A nanobody against a lysine-rich patch of an ACT domain-containing protein

The surface covered by this nanobody consists of a helix, a short loop and the adjoining strand of an ACT domain-containing protein from an Omnitrophica bacterium. Several lysines lie along it, interspersed with small residues. All structures and outcomes described here are computed predictions that have not been verified by measurement.

Target sequence: MAKCSKGKELIITTENKVGMLAEVTSAITGQGVNISAVCAYSMEGNAIFMLLTSDDKKAKSAAASKGWKVEESDVVVVELADKIGAVKEIADKLKAKGVNLHYIYGTTCTCSPDCASRLVLKAEDSDALVSALK

Starting nanobody: EVQLVESGGGLVQAGGSLRLSCVASGITISNKIMAWYRQPPGNERDWVATIYDDTTYYADSVKGRFTVSRDNAKNTLYLQMNSLEPEDTATYYCWDNSSDIWGQGTLVTVSS

Computed backbone of the complex, before any changes:
Amino acid sequence: MAKCSKGKELIITTENKVGMLAEVTSAITGQGVNISAVCAYSMEGNAIFMLLTSDDKKAKSAAASKGWKVEESDVVVVELADKIGAVKEIADKLKAKGVNLHYIYGTTCTCSPDCASRLVLKAEDSDALVSALK
Amino acid sequence: EVQLVESGGGLVQAGGSLRLSCVASGITISNKIMAWYRQPPGNERDWVATIYDDTTYYADSVKGRFTVSRDNAKNTLYLQMNSLEPEDTATYYCWDNSSDIWGQGTLVTVSS
């Protein structure tokens, strides 16, 4: 069974220019904060960085020190079983319950046997999302 | 509902000082991330200074000359600008990170 829990992600918005991923990650890790998941893209002249961090307050301070907009967002984090069809099983459950996602992204883990791949899911109602996956 | 109203702008000679105020209504500003930005004529909006809790941050171009502060009792954010240069000429905006609300701006003109 998929292990899922509610979590918080940070969303940092910056100007869209070369090197911003390096700037954002350096600012956060420079505060001693680990980044366990990242999804980044550009939209309408901005760069958007969605991050799971080990210390949201320090990460917010890092963004503030650079004048970047920073938001917290409620998400659901699902640990993936390392098997064929794990993502499909999650997708089928969401379809069956009529839960629409705003976005989804995943992580990989290669650093140790204790490290699990995860999905980060966003929907309008995080409680409905958790219920659909249980 | 949530509004930010800037004041204190004007014409000042190079080397002079101004203090800008941003009065907030509809929100309490204590402990929030709030910032000052400026938009020089014909240019993009640039970050100036941020306050988060009791810690302040500044763009390199204004460090040592500008000071951001807030008065929680008056629900007001301040920007003290000293040693003004013609390059500081801009419309100055107050911004609240959490609501993503901007004020309408106050114009500062620094003449040489």

Residues are numbered sequentially along each chain, without an antibody numbering scheme. Each mutant is compared with the baseline, the best design so far, which is initially the starting nanobody.

The first mutant combines D53Y in CDR2 with W95G in CDR3, and predicted binding goes down sharply. In the baseline, binder D53 forms a salt bridge with target K57, and binder W95 rests against target K69. The mutant has no reliable pose, and the loss of the charge, the ring or both could be responsible.

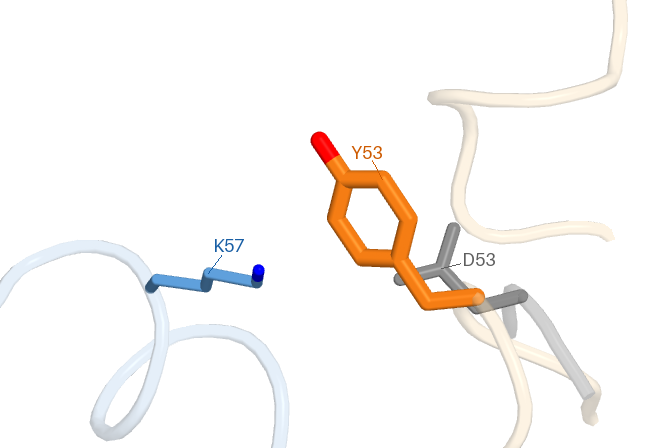
D53Y beside target K57, with the old side chain gray, the new one orange and the target residue blue. Throughout, dashed lines are the polar contacts of just the one model drawn; some don't hold up in repeat predictions, and the text doesn't count them.

For Y57R in CDR2 with D100Y in CDR3, the prediction is far worse. Binder Y57 originally covers target A64 and S65, while binder D100 pairs with the charge of target K69. The new contacts are uncertain, but both mutations make the binder more positive, which may suit these lysines poorly.

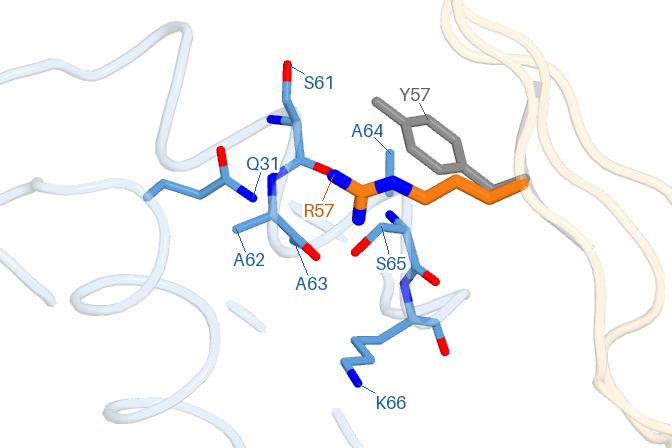
Y57R laid onto the baseline pose, near target S61, A64 and S65.

With N97Q in CDR3, the modelled complex seems much more loosely bound. Binder N97 lies against target V70 and hydrogen bonds to its backbone. Glutamine keeps the amide but adds a methylene, and the lack of a dependable pose suggests that the bond requires the shorter reach.

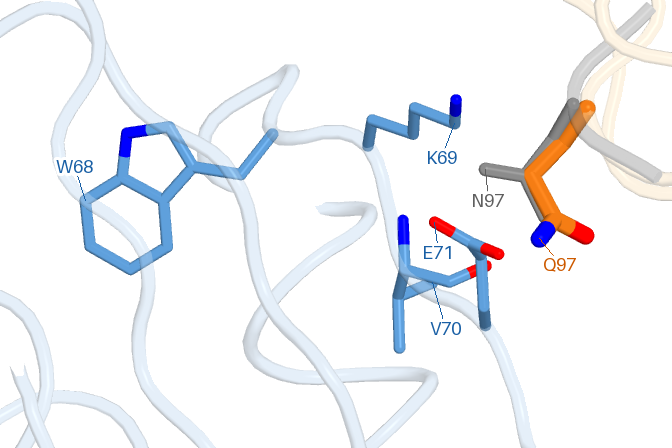
N97Q laid onto the baseline pose, near target K69, V70 and E71.

With I33V in CDR1 and N97M in place, expected binding falls steeply. Binder I33 only grazes target K60, A64 and V70, whereas methionine gives up the amide with which binder N97 meets the strand. That seems the likelier cause, although the mutations are not separated and the mutant cannot be placed reliably.

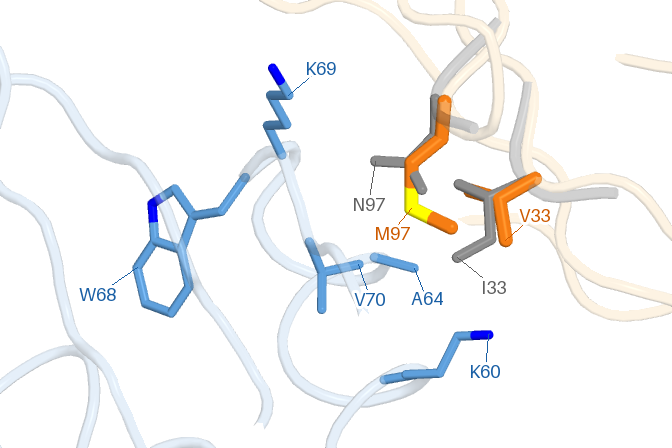
I33V and N97M laid onto the baseline pose, near target K60, A64 and V70.

For N97V alone, predicted binding goes far down, and no clear pose emerges. Valine is compact, but its side chain cannot hydrogen bond to target V70, so a similar size is apparently insufficient.

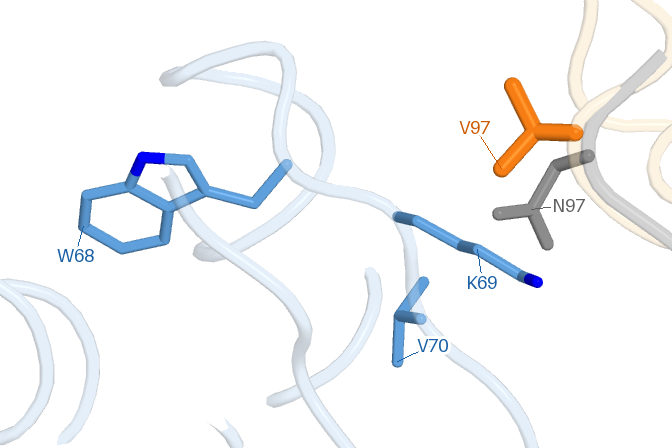
N97V laid onto the baseline pose, near target W68, K69 and V70.

The computed verdict on W95K is far worse. The broad ring that supports target K69 becomes a flexible chain of the same charge as that lysine. Lost packing and repulsion are both plausible, though the pose is too uncertain to show either.

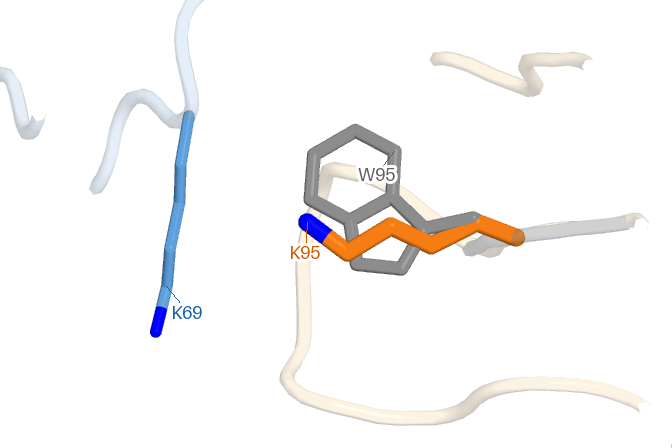
W95K laid onto the baseline pose, beside target K69.

With Y57F and N97R, the predicted complex seems far looser and has no settled geometry. Phenylalanine retains the ring that lies over target A64 and S65, while arginine puts a long cation where a short amide meets target V70. The earlier substitutions of binder N97 point toward arginine as the cause, without clearing Y57F.

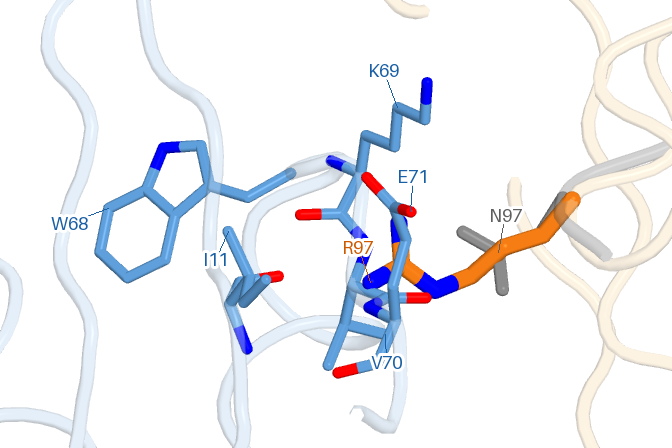
N97R laid onto the baseline pose, near target K69, V70 and E71.

With W95Q in place, modelled binding falls greatly, and the pose is again unresolved. A neutral replacement beside target K69 thus also fares badly, suggesting that the loss of the aromatic surface matters even without repulsion.

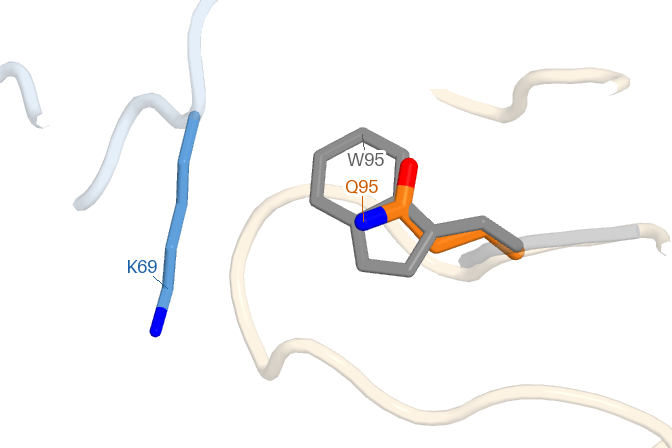
W95Q beside target K69.

For Y52L in CDR2 together with D100Q, predicted binding goes up. Binder Y52 contacts target K60, S61 and A64, whereas leucine lies against target K57 and K60, plausibly using the hydrocarbon stems of these lysines. Binder Q100 still touches target K69 but makes no salt bridge.

The rest of the interface adjusts. Binder I33 now presses on target K60, and binder Y37, in the framework, gains hydrogen bonds to the backbone of target A64 and S65. Binder W47 loses contact with target K66 and G67, and binder T50 eases away from target A64. The new bonds may outweigh these losses, but neither mutation can be credited alone. Both are carried into the new baseline.

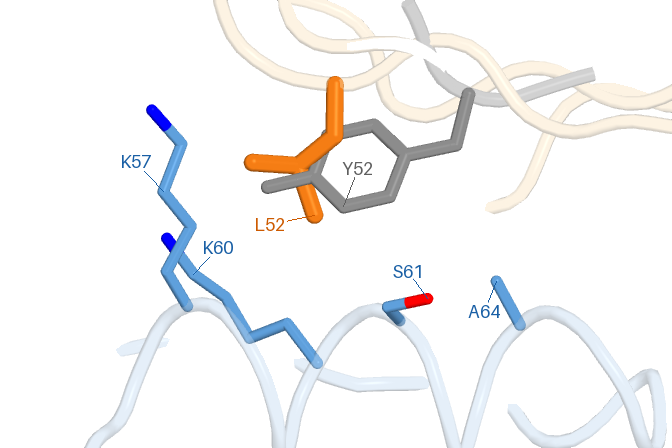
Y52L among target K57, K60, S61 and A64.

For Y57P, the prediction is far worse than this baseline, in which binder Y57 leans on target S61. Proline removes the aromatic ring and constrains the backbone, and either effect might explain why no trustworthy pose is found.

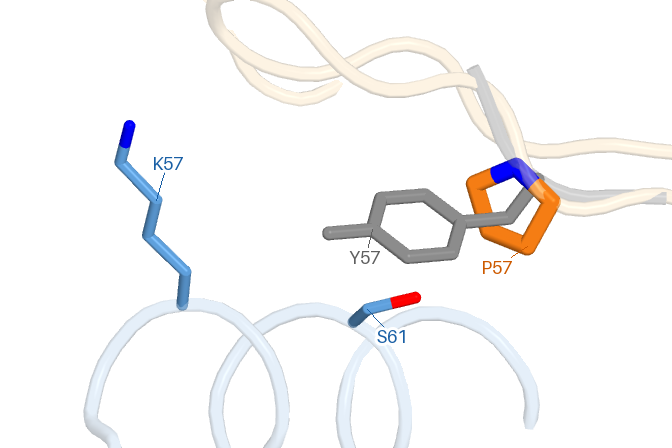
Y57P near target K57 and S61.

With L52M, the modelled complex seems more loosely bound. Methionine reaches target K57 and K60 as leucine does, but nearby binder T55 stops packing against target K57. The branched leucine may be better at holding that lysine where both binder residues can meet it.

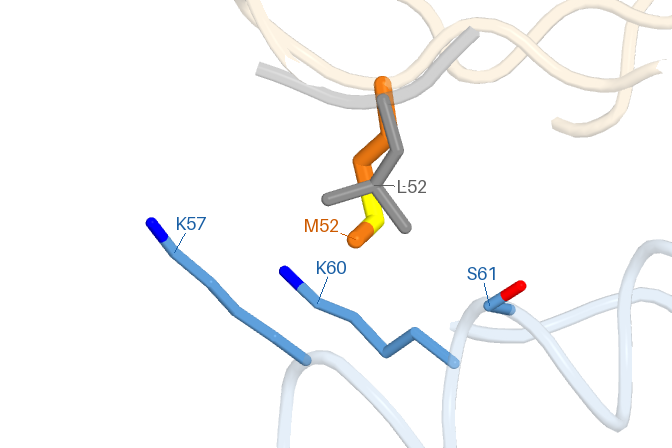
L52M near target K57, K60 and S61.

With T50S in place in CDR2, expected binding falls sharply. Threonine and serine both merely brush target A64, so the local contact does not explain so large an effect. Binder L52 and T55 both lose their packing against target K57, however, which hints that the missing methyl group helps to position CDR2.

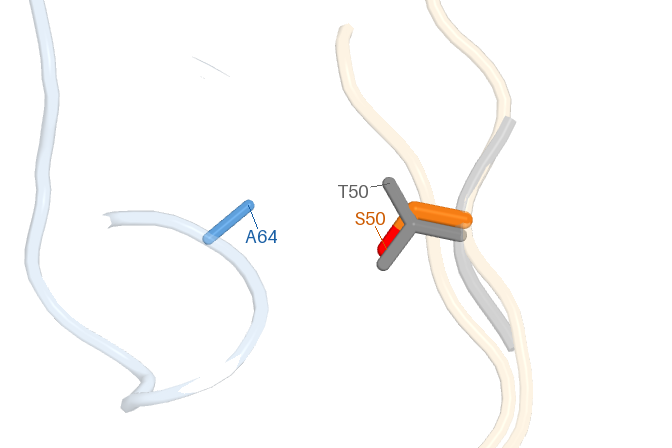
T50S beside target A64.

When T55V is paired with Y57R, predicted binding goes down heavily, leaving the pose in doubt. Binder T55 both touches and hydrogen bonds to target K57, and valine keeps its shape but lacks the hydroxyl. Arginine replaces the ring on target S61 with a positive charge. Either change could account for the result.

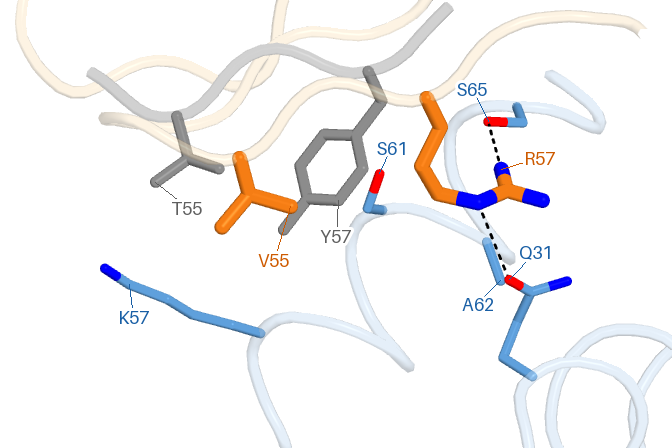
T55V and Y57R near target K57, S61 and S65.

T55S with Q100D is predicted to be worse. Serine makes no lasting contact with the target, while aspartate restores the salt bridge to target K69. The pose shifts, returning binder W47 to target K66 and G67 and bringing binder E44 near the like charge of target E15. Binder Y37 loses its bonds to target A64 and S65, and binder L52 leaves target K57. The recovered contacts apparently do not repay these costs, though each mutation's share is unknown.

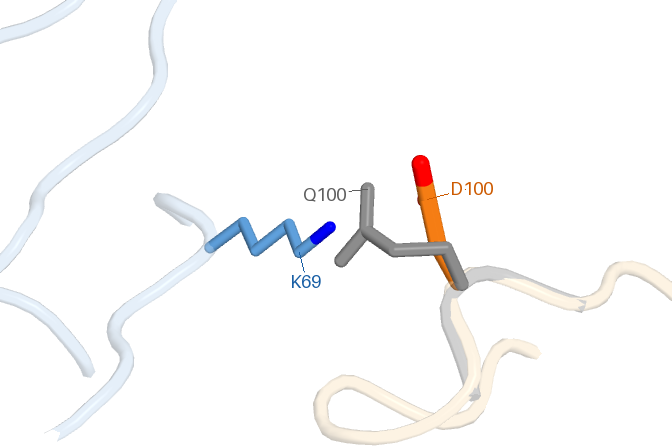
Q100D beside target K69, with the baseline binder laid onto the new pose.

With L52D, the computed complex seems much more loosely bound. Aspartate could in principle pair with target K57 or K60, both of which leucine touches, but no convincing pose results. This position appears to need nonpolar contact with the lysine stems more than a complementary charge.

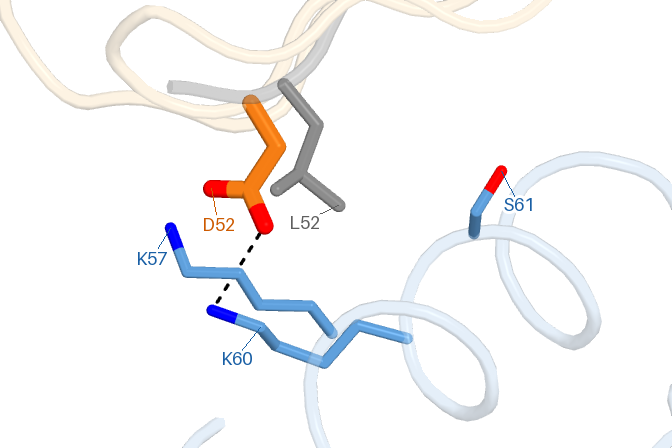
L52D near target K57, K60 and S61.

With W95Q in place, now on the baseline carrying Y52L and D100Q, modelled binding falls steeply. Here binder W95 sits against target A64 and G67 instead of K69. Glutamine again yields no credible pose, probably because it cannot supply a broad face to cover such small residues.

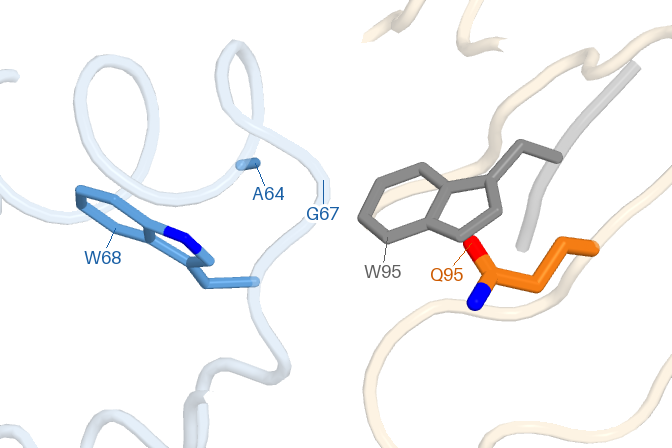
W95Q near target A64, G67 and W68.

For T50I, predicted binding goes up. Threonine hardly reaches target A64, whereas isoleucine fits against both A64 and S65. The larger nonpolar side chain probably fills space over these small helix residues, a reading consistent with the poor showing of serine. The mutation is carried forward.

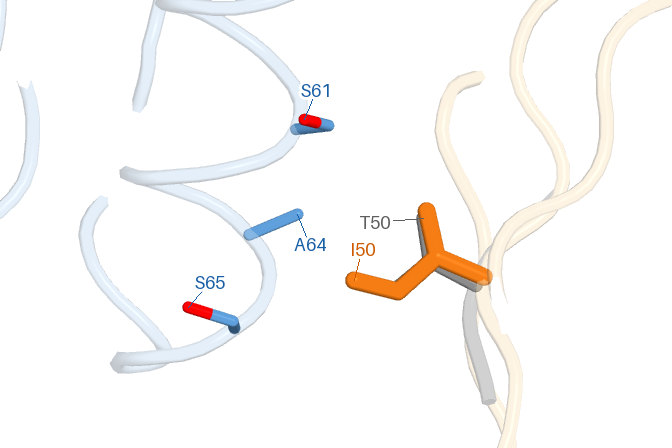
T50I near target S61, A64 and S65.

The best design overall carries T50I, Y52L and D100Q. It is predicted to be far better than the starting nanobody, although its interface is modelled with only moderate confidence.

Final nanobody: EVQLVESGGGLVQAGGSLRLSCVASGITISNKIMAWYRQPPGNERDWVAIILDDTTYYADSVKGRFTVSRDNAKNTLYLQMNSLEPEDTATYYCWDNSSQIWGQGTLVTVSS

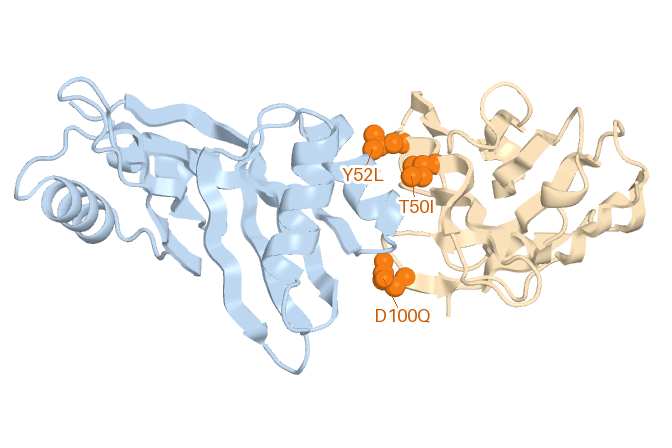
The whole final complex, with the target pale blue, the binder pale orange and the side chains changed by T50I, Y52L and D100Q as orange spheres.

Along the helix, the predictions favor branched nonpolar side chains: binder I50 over target A64 and S65, binder L52 against target K57 and K60, and binder I33 on target K60. Binder T55 adds packing and a hydrogen bond at target K57. Aromatic residues cover the helix and loop, with binder Y57 on target S61, binder W47 on target S65 and binder W95 on target A64 and G67, while binder Y37 bonds to the backbone of target A64, S65 and G67. At the strand, the favored arrangement is the short amide of binder N97 at the backbone of target V70, with neutral binder Q100 against target K69, although that glutamine is never tested alone.

The predictions argue against replacing binder W95 or N97, shrinking binder position 50, putting methionine or aspartate at 52, or placing proline at 57. Every mutant that introduces lysine or arginine fares badly, yet adding an acid does not help either. Despite its charge, this surface appears to reward close packing and backbone hydrogen bonds more than additional salt bridges.